# Nanobody variants against a Bacillota serine O-acetyltransferase

Target, serine O-acetyltransferase: MSIKTGIFIPINTFGKGLALPHYGTIIVNGSARFGDYCVIQAGVNVSANVHGGNYVYLAPGAKINENLTIADHVIVGSNCVVTHSVEHEGCTLAGVPAKKISDKGFYR

Starting nanobody (numbered sequentially, not by an antibody scheme): QVQLQESGGGLVQAGGSLRLSCVASGRSISDDLVVWFRQAPGKERKFVAAIIDERTLYAESVKGRFTISRDNAKNTVHLQMNSLKPEDTAVYYCHSLDTYYAEQYWGKGTQVTVSS

The two are predicted to dock like this:
Amino acid sequence: MSIKTGIFIPINTFGKGLALPHYGTIIVNGSARFGDYCVIQAGVNVSANVHGGNYVYLAPGAKINENLTIADHVIVGSNCVVTHSVEHEGCTLAGVPAKKISDKGFYR
Amino acid sequence: QVQLQESGGGLVQAGGSLRLSCVASGRSISDDLVVWFRQAPGKERKFVAAIIDERTLYAESVKGRFTISRDNAKNTVHLQMNSLKPEDTAVYYCHSLDTYYAEQYWGKGTQVTVSS
């Protein structure tokens, strides 16, 4: 982890193809486990024991509370606070606490 | 170059109204998740309202007073703010997320000041 960038993502928390911003604070707990092709933007915080699928998009400032699951292809909108597991694949969340607002998901 | 431009901020007495606009250029935001945030000095950025398609979501503190809407013909999202309170004083930012390509964009913000 580079202190200059403010990005702290422990080894083995994300699968292949993780996309990151060039800079900005990102903090991911070492117990988090996500699949392949996820995207994390600046300001994201991922708490302990979060299990995410593939193609999860974490928009700027999203905060993921501990001990929950996020399905594949979920978009977590900017500054969302996810307080409960997201069981539905392919959806967009917004708000605090996060709520599903759309059936559009992240596939790219 | 994709750009978002907020406007409509200003100084208003408590109980008054303002209408914010977020105008996009360089691409259509008609299918985007568009979110208004606000940030008071020394405070963290807070969610205000979101719109995608015809669905909307509001922070509890603004429900019934604020309305988010979309004018796709003008590539614009509005935030109508009624019954304003001093607690609504902040810089208001719009954020647009292209849910298909995962591209995201921020505006520069517009100041709203509500005097008592």

All structures were computer models, and effects on binding were predicted from them rather than measured.

## D53E

Binder Asp53, in CDR2, formed a salt bridge with target Lys104. With D53E, the nanobody was predicted to bind less readily, so the starting design remained the parent. Glu53 kept the bridge and also lay against that lysine. These contacts did not explain the loss, although the longer side chain may have fitted less comfortably.

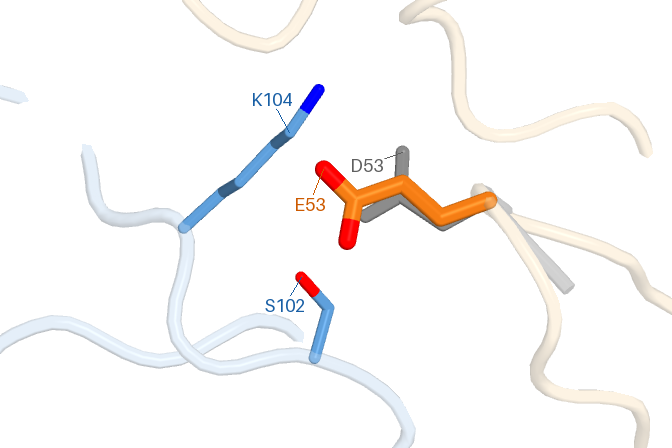
D53E beside target Ser102 and Lys104, with the old side chain gray, the new one orange and target residues blue. These views use one predicted model apiece and draw its polar contacts as dashes; the text goes by what most predictions agree on, which may be fewer bonds.

## L97V

Binder Leu97, in CDR3, rested against target Tyr57. The modelled interaction of the L97V variant was far weaker than the parent's, and no reliable binding orientation emerged. Valine is shorter and branches closer to the backbone, so it may have been unable to fill leucine's place.

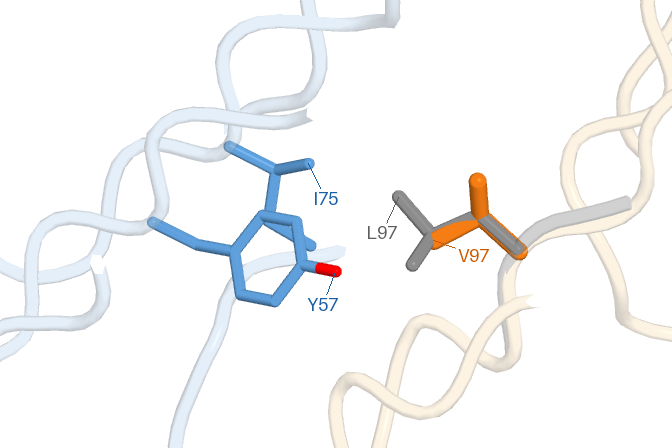
L97V with target Tyr57 and Ile75.

## A50G, D53N and A102I

In CDR2, Ala50 grazed target Ala94 and Ile101, while Asp53 paired with target Lys104. In CDR3, Ala102 contacted target Tyr57 and Phe106, with a backbone hydrogen bond to the tyrosine. Mutating them to glycine, asparagine and isoleucine, respectively, gave a large loss in predicted affinity. The complex could not be modelled with confidence. Lost charge at position 53 or crowding at 102 were possible but inseparable causes.

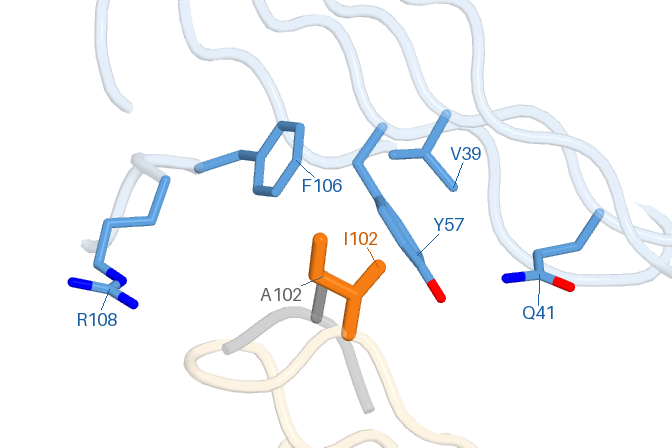
A102I with target Val39, Gln41, Tyr57, Phe106 and Arg108.

## L57A

Binder Leu57, in CDR2, lay against target Ala94 and Lys99. The L57A variant was predicted to be a tighter binder and became the parent. Ala57 retained only the Ala94 contact. Elsewhere, binder Leu33 reached target Thr92 and binder Phe47 reached target Asn79 and Val96, while hydrogen bonds from binder His95 and Ala102 disappeared. Removing leucine may have let the interface resettle, but the contacts offered no simple explanation.

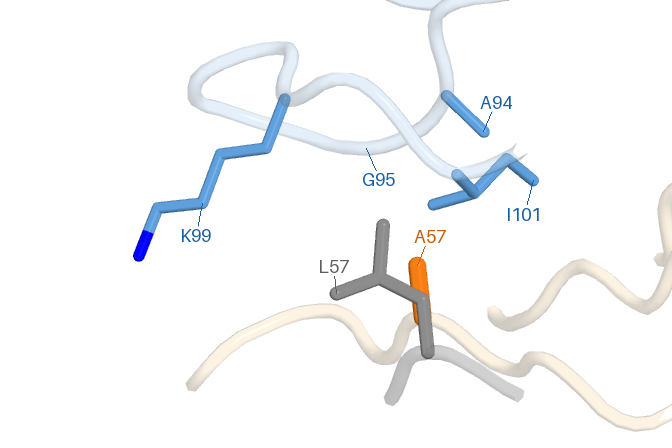
L57A with target Ala94, Gly95, Lys99 and Ile101.

## I52L, E54G and A57I

Within CDR2, Ile52 touched target Ile101, Ser102 and Lys104, Glu54 had no persistent partner, and Ala57 touched target Ala94. Together, I52L, E54G and A57I boosted predicted binding and were carried forward. Leu52 contacted target Thr92, Ile101 and Ser102, Ile57 spanned target Ala94, Lys99 and Ile101, and Gly54 stayed clear. Binder Leu33 also moved onto target Ile101. Fuller nonpolar coverage of these target strands probably helped, though no single mutation could be credited.

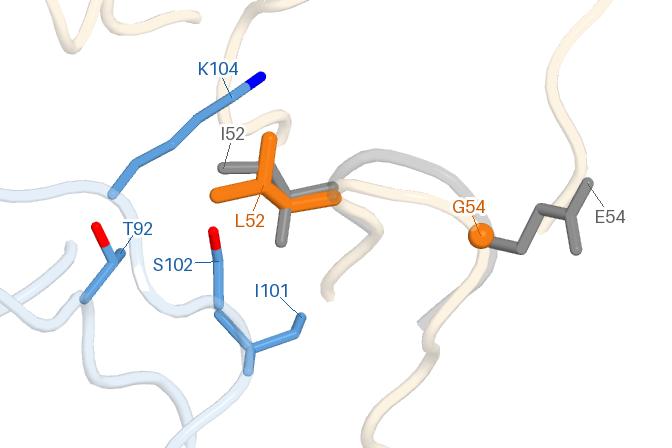
I52L and E54G with target Thr92, Ile101, Ser102 and Lys104.

## Q104D

Binder Gln104, in CDR3, hydrogen-bonded to target Gln41 and lay against both it and Pro60. The Q104D variant was predicted to associate about as readily as the parent and was not adopted. The shorter aspartate only brushed target Gln41, Tyr57 and Pro60, suggesting that glutamine's hydrogen bond had contributed little overall.

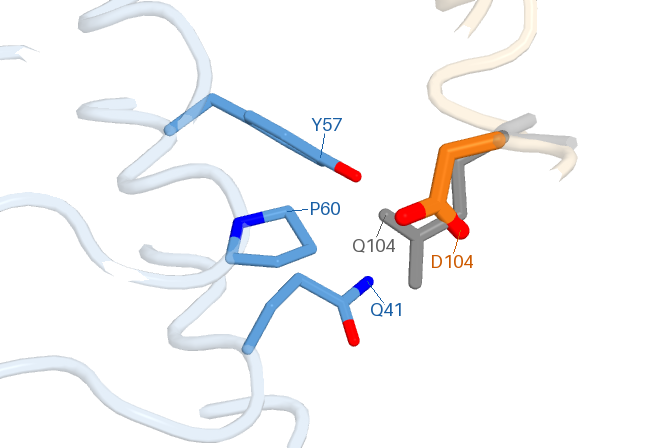
Q104D with target Gln41, Tyr57 and Pro60.

## V35H and Q104D

Here Q104D, at the CDR3 position contacting target Gln41 and Pro60, was paired with V35H in CDR1, where valine grazed target Ser78. The nanobody was now predicted to bind more readily, and this variant became the parent. His35 lightly touched target Ser78 and Ala94, and Asp104 lay against target Pro60. Binder Arg55 gained a salt bridge to target Asp103, and binder Asp53 settled against target Ser102. Since Q104D alone was neutral, the gain pointed to His35, alone or with Asp104, perhaps through repositioning of neighboring loops.

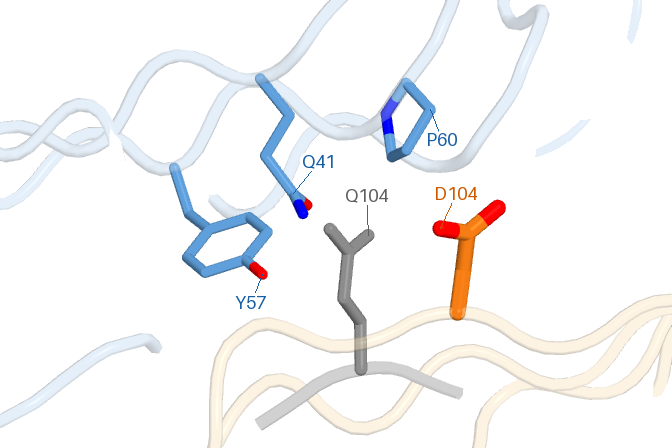
Q104D with target Gln41, Tyr57 and Pro60.

## D53R

In the new parent, CDR2 Asp53 lay against target Ser102 and hydrogen-bonded to it. The modelled interaction of the D53R variant lost much of the parent's strength. Arg53 found no lasting partner, and the bridge between binder Arg55 and target Asp103 disappeared. A long, positive side chain was probably ill suited to a site near target Lys104.

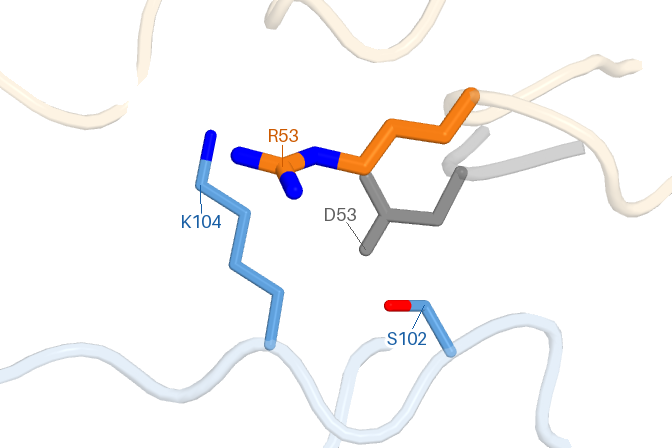
D53R with target Ser102 and Lys104.

## L52I, H95F and L97K

CDR2 Leu52 touched target Thr92, Ile101, Ser102 and Lys104. In CDR3, His95 hydrogen-bonded to target Ser78 and Leu97 contacted target Ala59. Combining L52I, H95F and L97K caused a steep fall in computed affinity, with no dependable model of the complex. Phenylalanine cannot make histidine's hydrogen bond, and lysine may have buried a charge at a nonpolar contact, but neither effect was isolated.

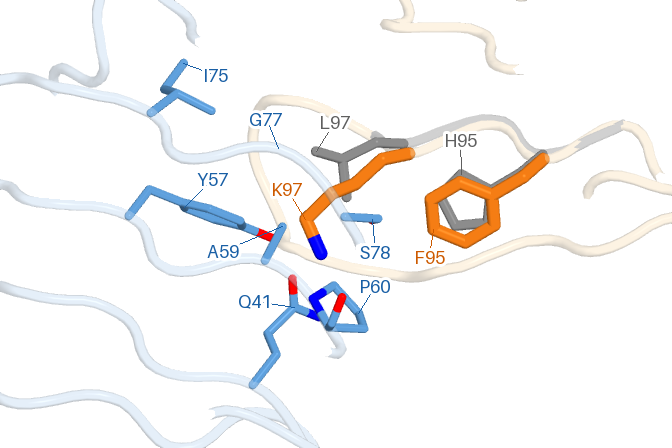
L97K and H95F, overlaid on the parent's pose, with target Gln41, Tyr57, Ala59, Pro60, Ile75, Gly77 and Ser78.

## H35G and R55T

CDR1 His35 brushed target Ser78 and Ala94, while CDR2 Arg55 lay along target Ile101 and bridged to Asp103. The H35G and R55T variant was predicted to be a looser binder than the parent. Gly35 made no stable contact, and Thr55 kept only target Ile101. Losing either the histidine's bulk or the charge pair could have been responsible.

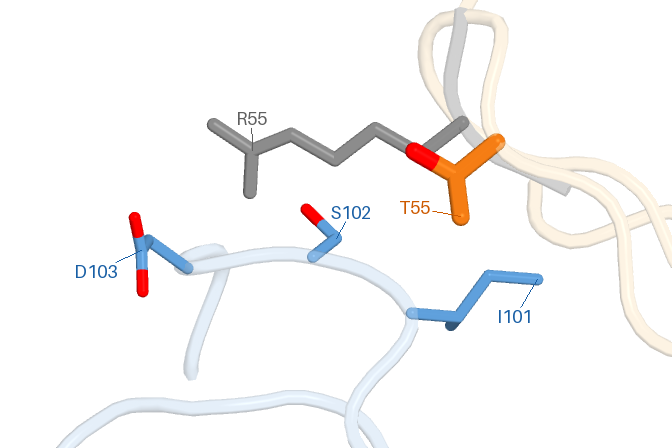
R55T with target Ile101, Ser102 and Asp103.

## R55K, T56S and T99P

In CDR2, Arg55 engaged target Ile101 and Asp103, and Thr56 skimmed that isoleucine. CDR3 Thr99 contacted target Tyr57 and Ile75. Together, R55K, T56S and T99P sharply reduced predicted binding. Lys55 touched target Ile101 but formed no salt bridge despite its charge, Ser56 lost contact, and Pro99 kept only target Ile75. Binder Ala102 also left target Pro21 and His22, so proline may have distorted CDR3.

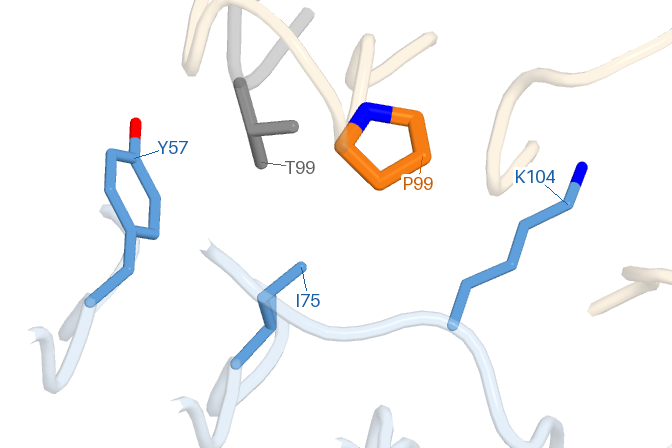
T99P with target Tyr57, Ile75 and Lys104.

## H95S

CDR3 His95 hydrogen-bonded to target Ser78. The H95S variant was predicted to associate far less readily than the parent. Ser95 had no consistent partner, and binder Thr99 and Ala102 lost their contacts with target Tyr57 and Pro21, respectively. Serine was probably too short to reach the target or support the loop as the ring had.

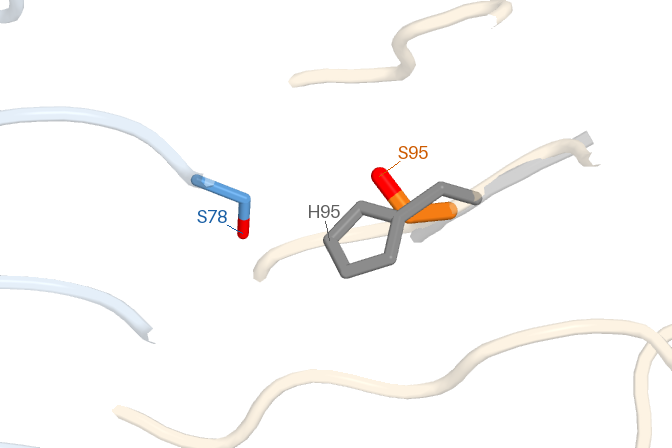
H95S with target Ser78.

## I57V and L97I

CDR2 Ile57 covered target Ala94, Lys99 and Ile101, and CDR3 Leu97 contacted target Ala59. With I57V and L97I, the nanobody was expected to bind much less readily. Val57 retained only target Ile101, while Ile97 touched target Tyr57 instead of Ala59. Together with L97V, this suggested that position 97 disfavored branching near the backbone, although the smaller residue at 57 may also have contributed.

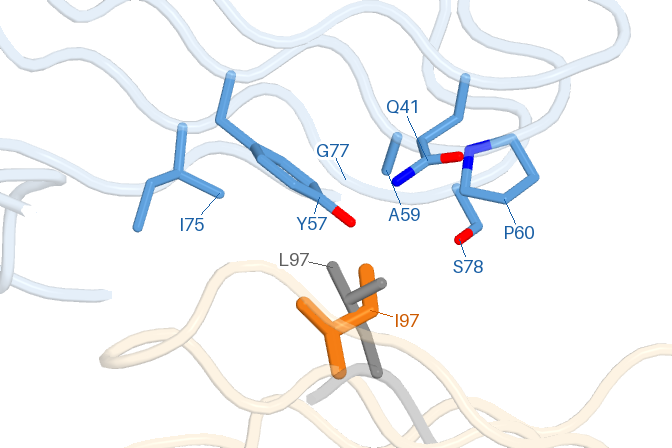
L97I with target Gln41, Tyr57, Ala59, Pro60, Ile75, Gly77 and Ser78.

## H35V, L52G and R55G

CDR1 His35 lightly touched target Ser78 and Ala94. In CDR2, Leu52 and Arg55 shared target Ile101, with the leucine also reaching Thr92, Ser102 and Lys104 and the arginine pairing with Asp103. The modelled interaction of the H35V, L52G and R55G variant was far weaker than the parent's. The nanobody shifted, leaving Val35 grazing target Ser78 and both glycines only skimming target Ile101. Stripping the CDR2 side chains probably removed an anchor.

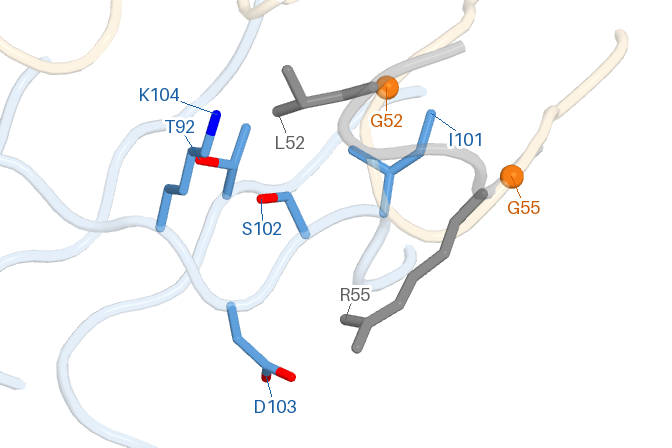
L52G and R55G with target Thr92, Ile101, Ser102, Asp103 and Lys104.

## A102G

CDR3 Ala102 nestled against target Pro21 and Tyr57, its backbone hydrogen-bonding to target His22 and Gln41. A102G brought a loss in predicted affinity. Gly102 made only a backbone hydrogen bond to target Tyr57. Alanine's methyl group probably both filled this site and restrained the backbone.

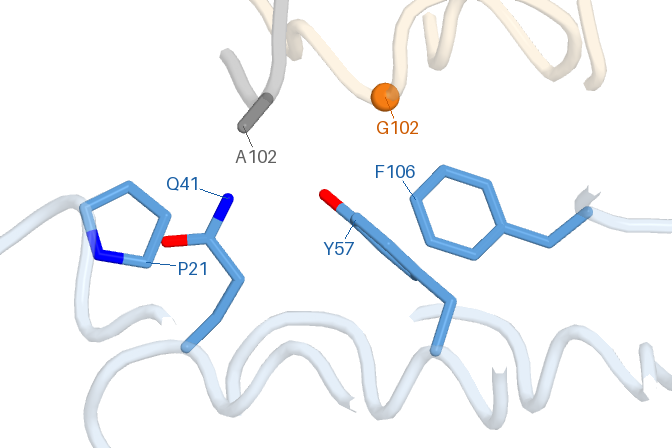
A102G with target Pro21, Gln41, Tyr57 and Phe106.

## L52G, R55G and I57F

CDR2 Leu52, Arg55 and Ile57 converged on target Ile101 and contacted surrounding residues, including target Thr92, Asp103 and Ala94, respectively. The L52G, R55G and I57F variant was predicted to be a far looser binder, and its placement was uncertain. A larger ring at position 57 apparently could not replace the two missing side chains and may itself have fitted poorly.

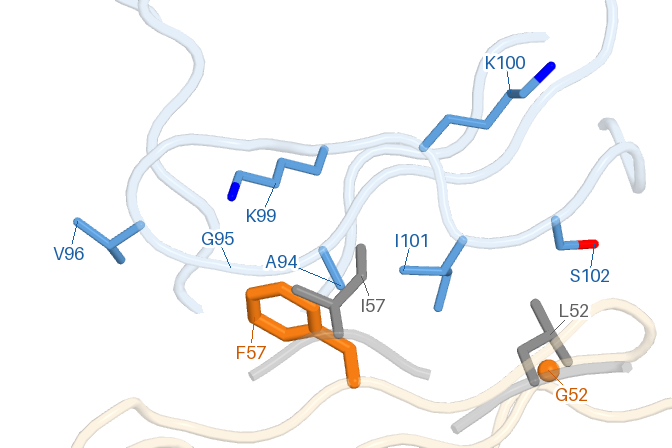
I57F and L52G with target Ala94, Gly95, Val96, Lys99, Lys100, Ile101 and Ser102.

## L52S, D98L and A102S

CDR2 Leu52 touched target Thr92, Ile101, Ser102 and Lys104. In CDR3, Asp98 brushed target Tyr57, and Ala102 engaged target Pro21, His22, Gln41 and Tyr57. Together, L52S, D98L and A102S reduced predicted binding. Ser52 kept only target Ile101, Leu98 made no sustained contact, and Ser102 of the binder stayed against target Pro21 and Tyr57 without the backbone hydrogen bonds. Thinner contact at either site could have explained the decline.

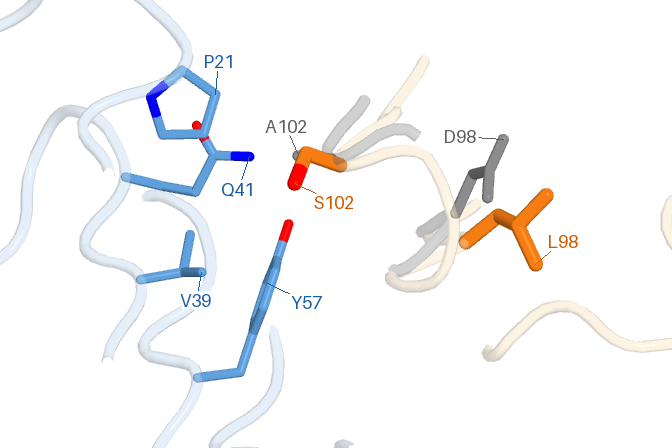
A102S and D98L with target Pro21, Val39, Gln41 and Tyr57.

## V35H, I52L, E54G, L57I and Q104D relative to the start

The best design overall carried these five mutations. It was predicted to bind far better than the starting nanobody, with a confidently modelled interface.

Final sequence: QVQLQESGGGLVQAGGSLRLSCVASGRSISDDLVHWFRQAPGKERKFVAAILDGRTIYAESVKGRFTISRDNAKNTVHLQMNSLKPEDTAVYYCHSLDTYYAEDYWGKGTQVTVSS

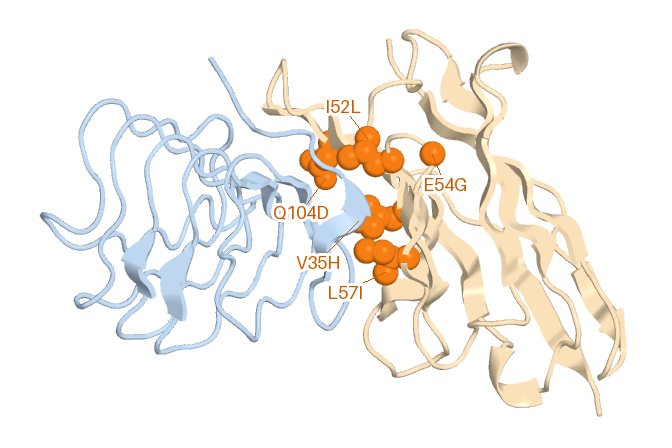
The final complex, with the target pale blue, the binder pale orange and side chains that differ from the start as orange spheres.

The predictions favored a binder that covered two regions of this target. Around target Ala94 and Ile101, they favored aliphatic side chains at binder positions 33, 52 and 57, flanked by a short aspartate at 53 for target Ser102 and arginine at 55 for target Asp103. Across target Pro21, Tyr57, Ala59, Ile75 and Ser78, they favored histidine at binder position 95, leucine at 97 and alanine at 102, with Thr99 retained. Binder His35 helped despite little direct contact, whereas position 104 accepted glutamine or aspartate.

The predictions disfavored a longer or positive residue at binder position 53, β-branching at 97, and smaller side chains at 95 or 102. Combinations that stripped positions 52 and 55 also fared poorly. Salt bridges to target Lys104 appeared in several variants predicted to bind more weakly, so the models favored a close fit across both regions over gaining that charge pair.